The target is a Nudix hydrolase domain-containing protein from Actinomycetes.

Target sequence: MIDVSVYSTLRIEAERDEVRRLVVGAVVVRNERVLILRRRRSDSLSGRWELPSGVVEPGESLDAALTREVAEETGLRVTEITDYLGDFDYLSGRGARTRQFTFAVEVAEVGPVSLTAHDMHLWPRLTEEPPVSDEVREMLGRYRQRRLDPHRWSAYSLGNGA

Starting binder: MESERERLKRYLRENPGSGLYLNRDGMIMFRPDQPSLADQVDRMSDEQLRQVVRVFLRFFRRFFRRR

Here is the predicted structure of the unmutated complex.
Amino acid sequence: MIDVSVYSTLRIEAERDEVRRLVVGAVVVRNERVLILRRRRSDSLSGRWELPSGVVEPGESLDAALTREVAEETGLRVTEITDYLGDFDYLSGRGARTRQFTFAVEVAEVGPVSLTAHDMHLWPRLTEEPPVSDEVREMLGRYRQRRLDPHRWSAYSLGNGA
Amino acid sequence: MESERERLKRYLRENPGSGLYLNRDGMIMFRPDQPSLADQVDRMSDEQLRQVVRVFLRFFRRFFRRR
């Protein structure tokens, strides 16, 4: 579980950078597989695969938005937000500077994925290079790195030397 | 007479949008360590040029009010 102060710090930083739209994105991993969704063909980014994600509403905290968007887009219930993986900025189709904050989450084990705004979902293995943007791929790389190196090796390998 | 393509390319070269980058998926990213939009114009299709200029103009109008 990440420190609650992270959420307010990230909002303050986005305000200082004059970011107009805040988006949260979720890395949902089950059994070494990550959930990705395909957008409907009816919008300008149709056919693209992305993380569950959505716009933060006015007055909504980042963690509340993340939980809401995962539930709305996938039907899955977030039980814990485990890591902040980073952010990236882009221009929306309307020209608004947008920042996506990307988090790793755990979800309740029960229930199938139930889509609302997307037409397909997949659970590719993290090692299979899922068909996502370079920016999302970087976030997935950070997820993998943090699971393999800091927790696994630094706790046990401090006396080994190199 | 200057074609639409050449006019759009000239516009982006004259307004480089420092720190903006077109990624492989056609999204305009804020990446200061990447070639600017001005550096990418010759590799853009006509449709990409129209879309990039349209989005860039929307961005410029929104942030012109900073002062």

Every structure and outcome here is computed, and none rests on a binding measurement.

The first variant changes L to F at position 20, F to K at position 30 and F to Y at position 59. Binder L20 has no steady contact, F30 pairs its strand backbone with target D89 while touching Y90, L91 and R97, and helical F59 rests on target L91. The prediction flags this variant as much tighter than the start, and it becomes the parent. Binder F20, F56 and Y59 now gather around target L91, Y59 also reaches G95, and K30 keeps the backbone pairing. Burying that leucine may explain the gain, though no change is isolated.

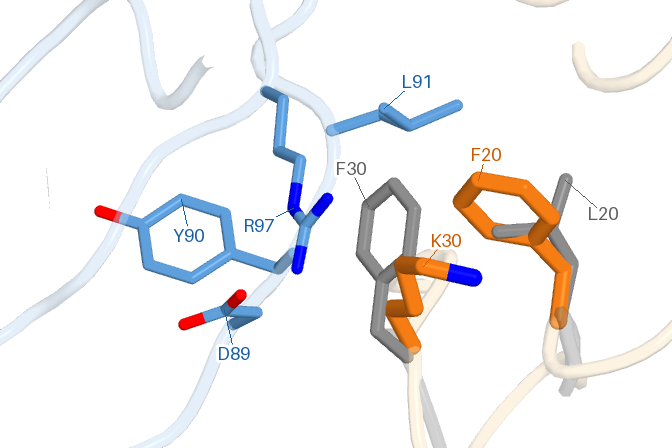
F to K at position 30 and L to F at position 20, with old side chains gray, new ones orange and target D89, Y90, L91 and R97 blue. In every panel, a dashed line is a polar contact in that particular model; the text follows the consensus of the predictions, so the two can differ.

Next come F to I at position 20, V to I at position 55 and F to Y at position 63. Binder F20 and V55 both lie against target L91, V55 also meets G93, and F63 grazes target E18. After these changes, the binder is expected to lose much of the parent's affinity. No reliable pose emerges, so disturbed packing around the leucine is only a guess.

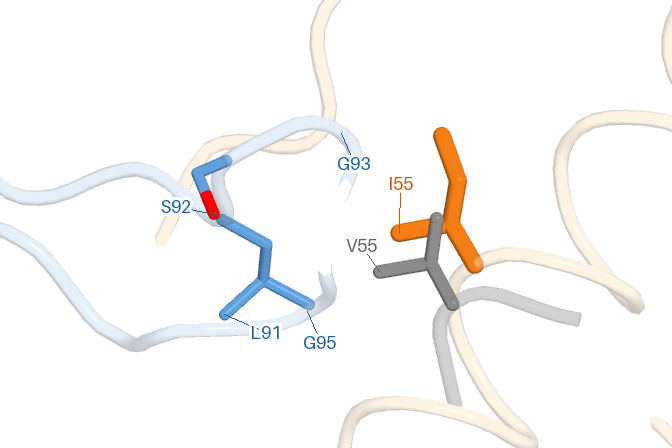
V to I at position 55, with target L91, S92, G93 and G95.

The next variant changes Y to F at position 21, M to F at position 29 and F to Y at position 56. Binder Y21 hydrogen-bonds to target E135, M29 nestles against target F88, Y90 and E135, and F56 touches target L91. Here the predicted effect is a steep drop in affinity, with no dependable placement. Phenylalanine lacks the hydroxyl for the glutamate bond, and a rigid ring may fit poorly where methionine can bend.

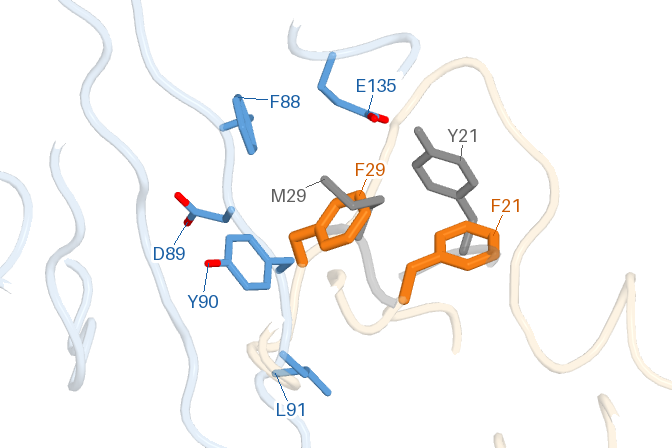
M to F at position 29 and Y to F at position 21, laid onto the parent's pose, with target F88, Y90 and E135.

Now R goes to E at position 24 and R to S at position 66. Binder R24, in a loop, forms a salt bridge with target D134, and R66 sits against the like-charged target R20. This variant is modelled as a far worse binder than the parent. E24 touches target S133 and bonds to the backbone of D134, but brings acid close to acid, while S66 only brushes target R20. Turning attraction into repulsion is the likely cost.

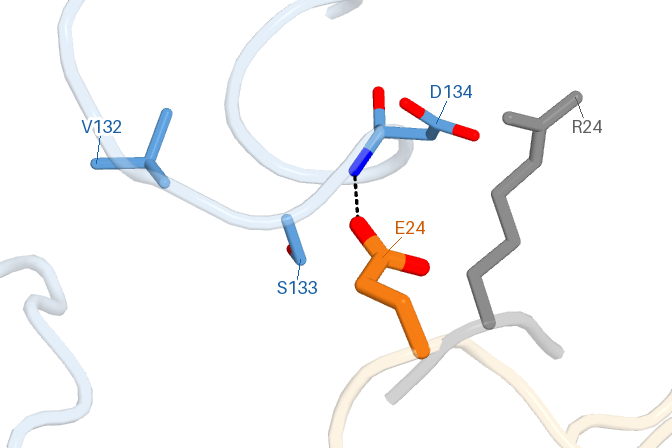
R to E at position 24, with target V132, S133 and D134.

The following changes are S to D at position 18, Q to H at position 51 and F to L at position 64. None of the old residues holds a steady target contact. The calculation suggests better binding, and this variant becomes the parent. The new residues make no steady contact either, and binder R24 now lies near the like-charged target R137. The contacts do not explain the gain.

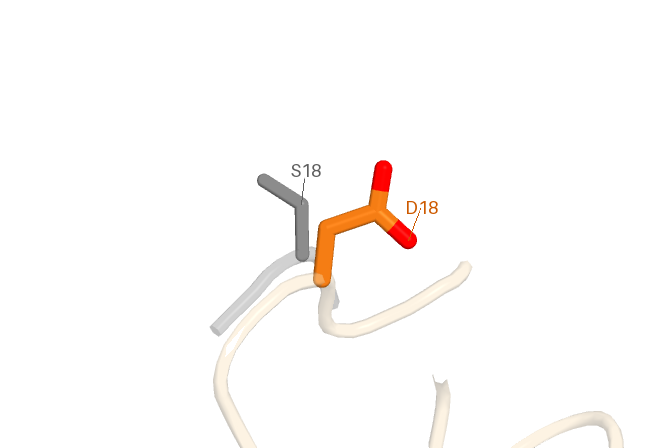
S to D at position 18, with no target residue close enough to draw.

Another variant changes I to F at position 28 and F to Y at position 63. Binder I28 pairs its strand backbone with target L91 and leans on the same residue, while F63 skims target E18. With these changes, the binder is predicted to bind far less tightly, and its pose is uncertain. A ring may crowd the paired strands, but Y63 has now appeared in two large losses and could also be responsible.

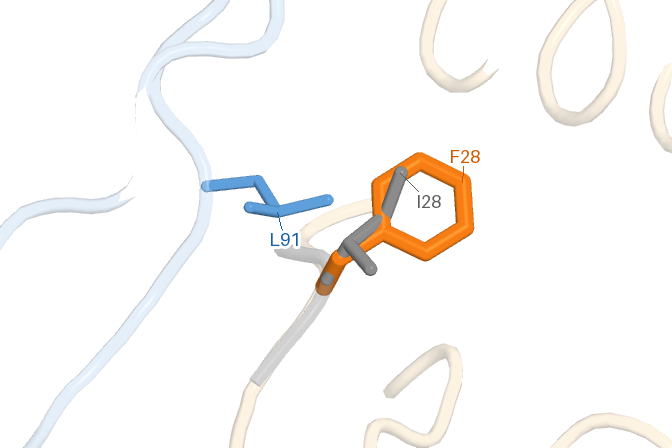
I to F at position 28, with target L91.

Next are Y to K at position 21, D to A at position 25 and K to E at position 30. Binder Y21 bonds to target E135, D25 rests on target R48, and K30 runs along target D89 and R97. The model flags this variant as much looser than the parent and cannot place it convincingly. Losing the tyrosine or putting an acid beside target D89 might matter, but the effects cannot be separated.

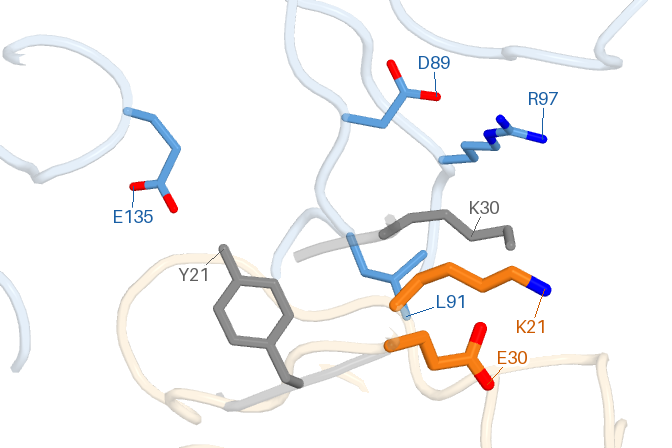
Y to K at position 21 and K to E at position 30, laid onto the parent's pose, with target D89, R97 and E135.

The next pair is F to M at position 20 and M to K at position 29. Binder F20 covers target L91, and M29 lies against target F88, Y90 and E135. After this pair, the binder shows a large computed loss in affinity, without a trustworthy pose. Lysine could in principle pair with the glutamate, but burying its charge against two aromatic rings is probably costly. Losing the binder's ring at position 20 may add to that.

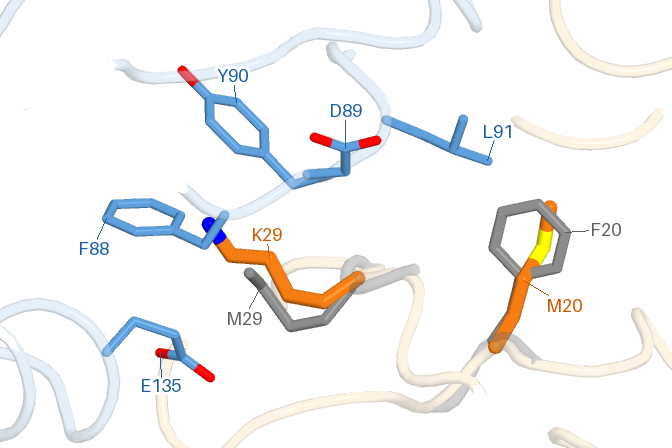
M to K at position 29 and F to M at position 20, laid onto the parent's pose, with target F88, Y90, L91 and E135.

This variant changes K to E at position 30, F to Y at position 56 and R to K at position 62. Binder K30 adjoins target D89 and R97, and F56 touches target L91. Binder R62 bonds to the backbone of target R94, rests on A96 and lies near R20. Together the changes lower predicted affinity. E30 keeps the strand pairing and gains a salt bridge to target R97, but sits near the acidic D89. Y56 hardly reaches target L91, and K62 meets G95 without the hydrogen bond. These costs seem to outweigh the new bridge.

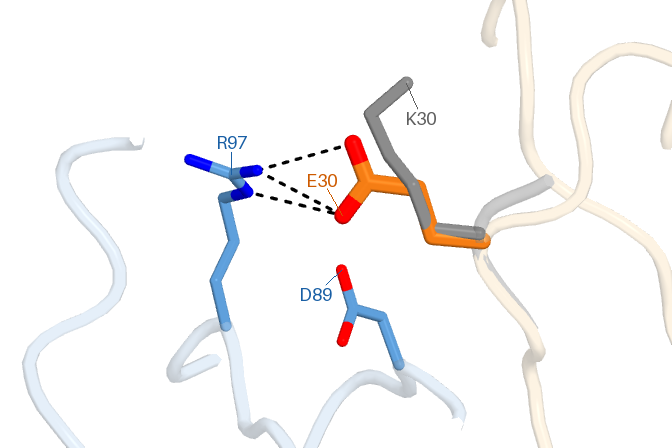
K to E at position 30, with target D89 and R97.

Then come K to R at position 30, R to D at position 31 and F to Y at position 56. In the parent, K30 lies along target D89 and R97, R31 forms a salt bridge with target E138, and F56 contacts target L91. This variant is predicted to be about as good a binder as the parent, which stays in place. R30 preserves the backbone pairing despite the nearby charge of target R97, D31 loses steady contact, and Y56 still meets target L91. The bridge from position 31 looks dispensable, and Y56 alone probably does not explain the earlier losses.

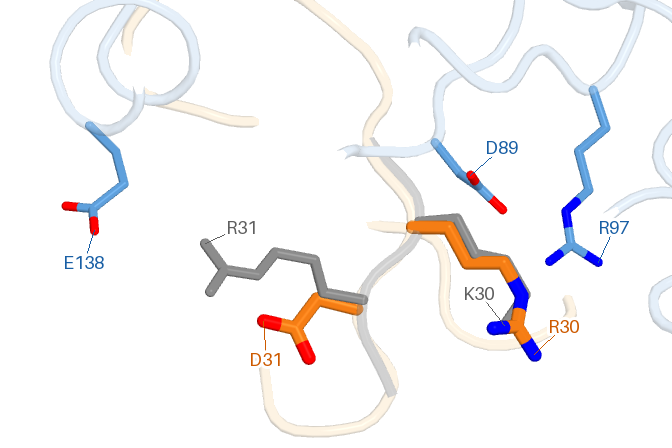
K to R at position 30 and R to D at position 31, with target D89, R97 and E138.

Three neighbors change next: I to W at position 28, M to H at position 29 and K to W at position 30. This binder strand pairs with target L91 and D89, with M29 facing target F88, Y90 and E135. The calculation suggests far poorer binding and gives no credible pose. Three consecutive rings, one of them a polar histidine, may be more than this close strand pairing can accommodate.

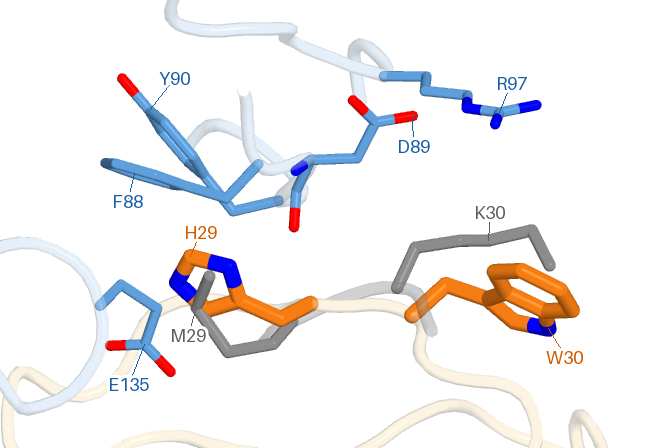
K to W at position 30 and M to H at position 29, laid onto the parent's pose, with target F88, D89, Y90, R97 and E135.

The next variant changes D to M at position 25 and F to M at position 56. Binder D25 touches target R48 from a loop, and F56 touches target L91 from a helix. With this pair, the binder is predicted to bind more tightly, and it becomes the parent. M25 makes a backbone hydrogen bond to target R48 and spreads across R48, V132 and S133. M56 only grazes target L91, and binder R31 loses its bridge to target E138. The longer, nonpolar side chain at position 25 plausibly supplies the gain, though it is not tested alone.

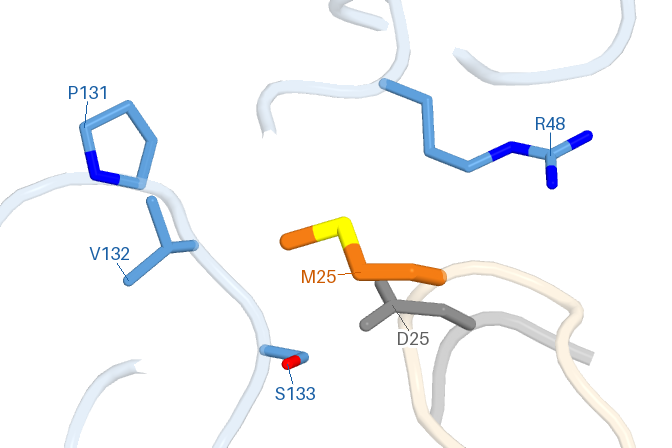
D to M at position 25, with target R48, P131, V132 and S133.

Now E goes to R at position 47 and R to V at position 62. Binder E47 has no steady contact, while R62 bonds to the backbone of target R94 and rests on A96. The prediction flags this variant as roughly indistinguishable from the parent, which is retained. R47 brushes target S44, V62 barely reaches target R94, and binder M25 loses its backbone bond to target R48. The arginine's hydrogen bond therefore seems not to be essential, at least in this combination.

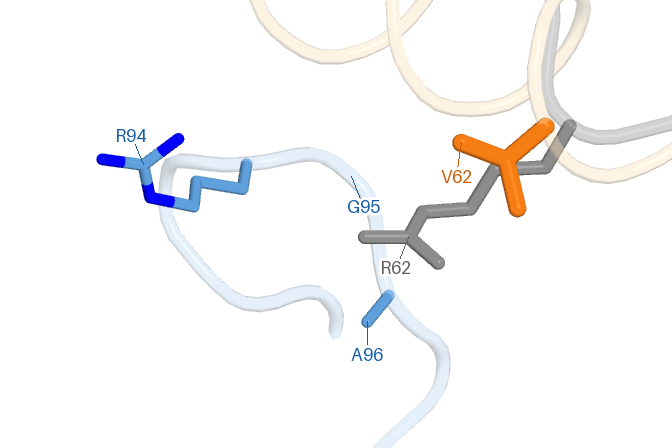
R to V at position 62, with target R94, G95 and A96.

Another pair changes Y to I at position 59 and R to A at position 62. Binder Y59 lies over target L91 and G95, next to where R62 holds target R94 and A96. After these changes, the binder is expected to show a large loss in affinity. I59 touches the same residues as the tyrosine, while A62 makes no steady contact. Since valine is tolerated at position 62, the loss may reflect the missing ring at 59, or two neighboring side chains shrinking at once.

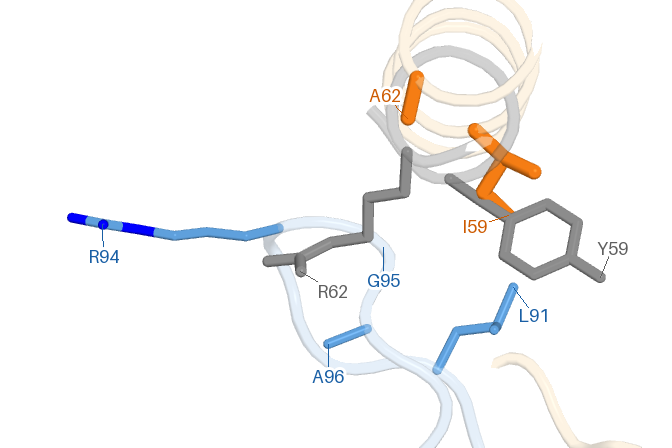
Y to I at position 59 and R to A at position 62, with target L91, R94, G95 and A96.

Next come F to P at position 20, M to D at position 25 and M to R at position 27. Binder F20 contacts target L91, M25 spans target R48, V132 and S133, and M27 rests on target Y90. These changes sharply lower predicted affinity and leave the pose unresolved. Earlier parents carry D25, so suspicion falls mainly on the other two. Proline removes a backbone hydrogen-bond donor from a strand, and arginine puts charge into a nonpolar contact.

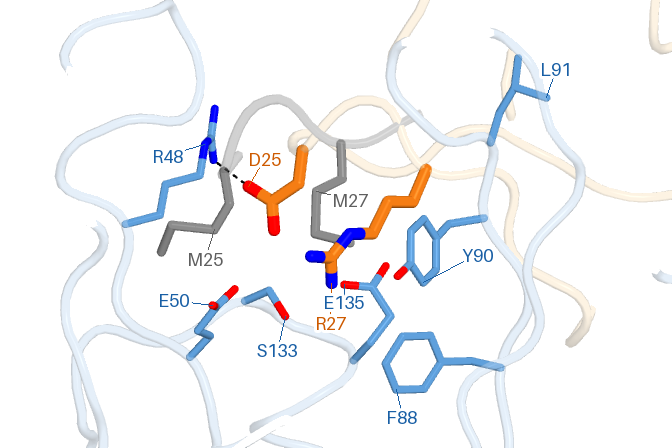
M to D at position 25 and M to R at position 27, with target R48, Y90 and S133.

The next changes are R to E at position 24, V to I at position 55 and R to L at position 62. Binder R24 bridges to target D134, V55 touches target L91 and G93, and R62 holds target R94 and A96. This variant is computed to be a far worse binder than the parent. E24 again faces the like-charged target D134, I55 keeps the valine's contacts, and L62 only skims target R94 and G95. Charge reversal is the clearest suspect, although both variants with I55 also fare badly.

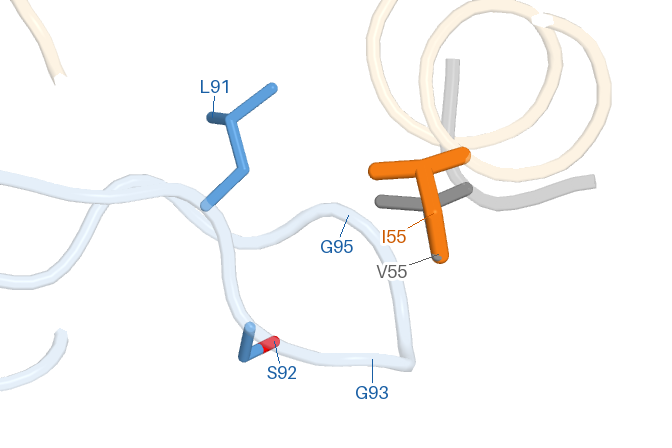
V to I at position 55, with target L91, S92, G93 and G95.

The best design is the parent that introduces M25 and M56, also carrying D18, F20, K30, H51, Y59 and L64. It is predicted to bind far better than the start, with a confidently modelled interface.

Best binder: MESERERLKRYLRENPGDGFYLNRMGMIMKRPDQPSLADQVDRMSDEQLRHVVRVMLRYFRRFLRRR

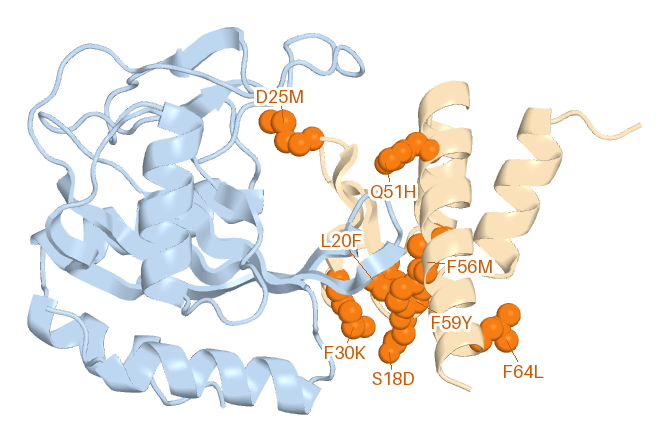
The whole final complex, with the target pale blue, the binder pale orange and side chains that differ from the start as orange spheres.

The predictions favor a binder strand whose positions 28 and 30 pair backbone to backbone with target L91 and D89. Binder F20, I28, V55 and Y59 surround target L91 with nonpolar surface, while flexible methionines at 27 and 29 cover target Y90 and, from 29, F88. Position 30 suits lysine or arginine.

Around this core, the models favor hydrogen bonds from binder Y21 and N23 to target E135, a salt bridge from binder R24 to target D134, and methionine at 25 against target R48, V132 and S133. Binder R58 and R62 bond to the target backbone at G93 and R94, though 62 can accept valine. Positions 31 and 56 appear forgiving.

The predictions disfavor acid at binder position 24 and probably 30, rings at 28 or 29, charge at 27 or 29, isoleucine at 55, and loss of the aromatics at 20, 21 and 59. Each of these is tested only alongside other changes, so the individual preferences remain inferences.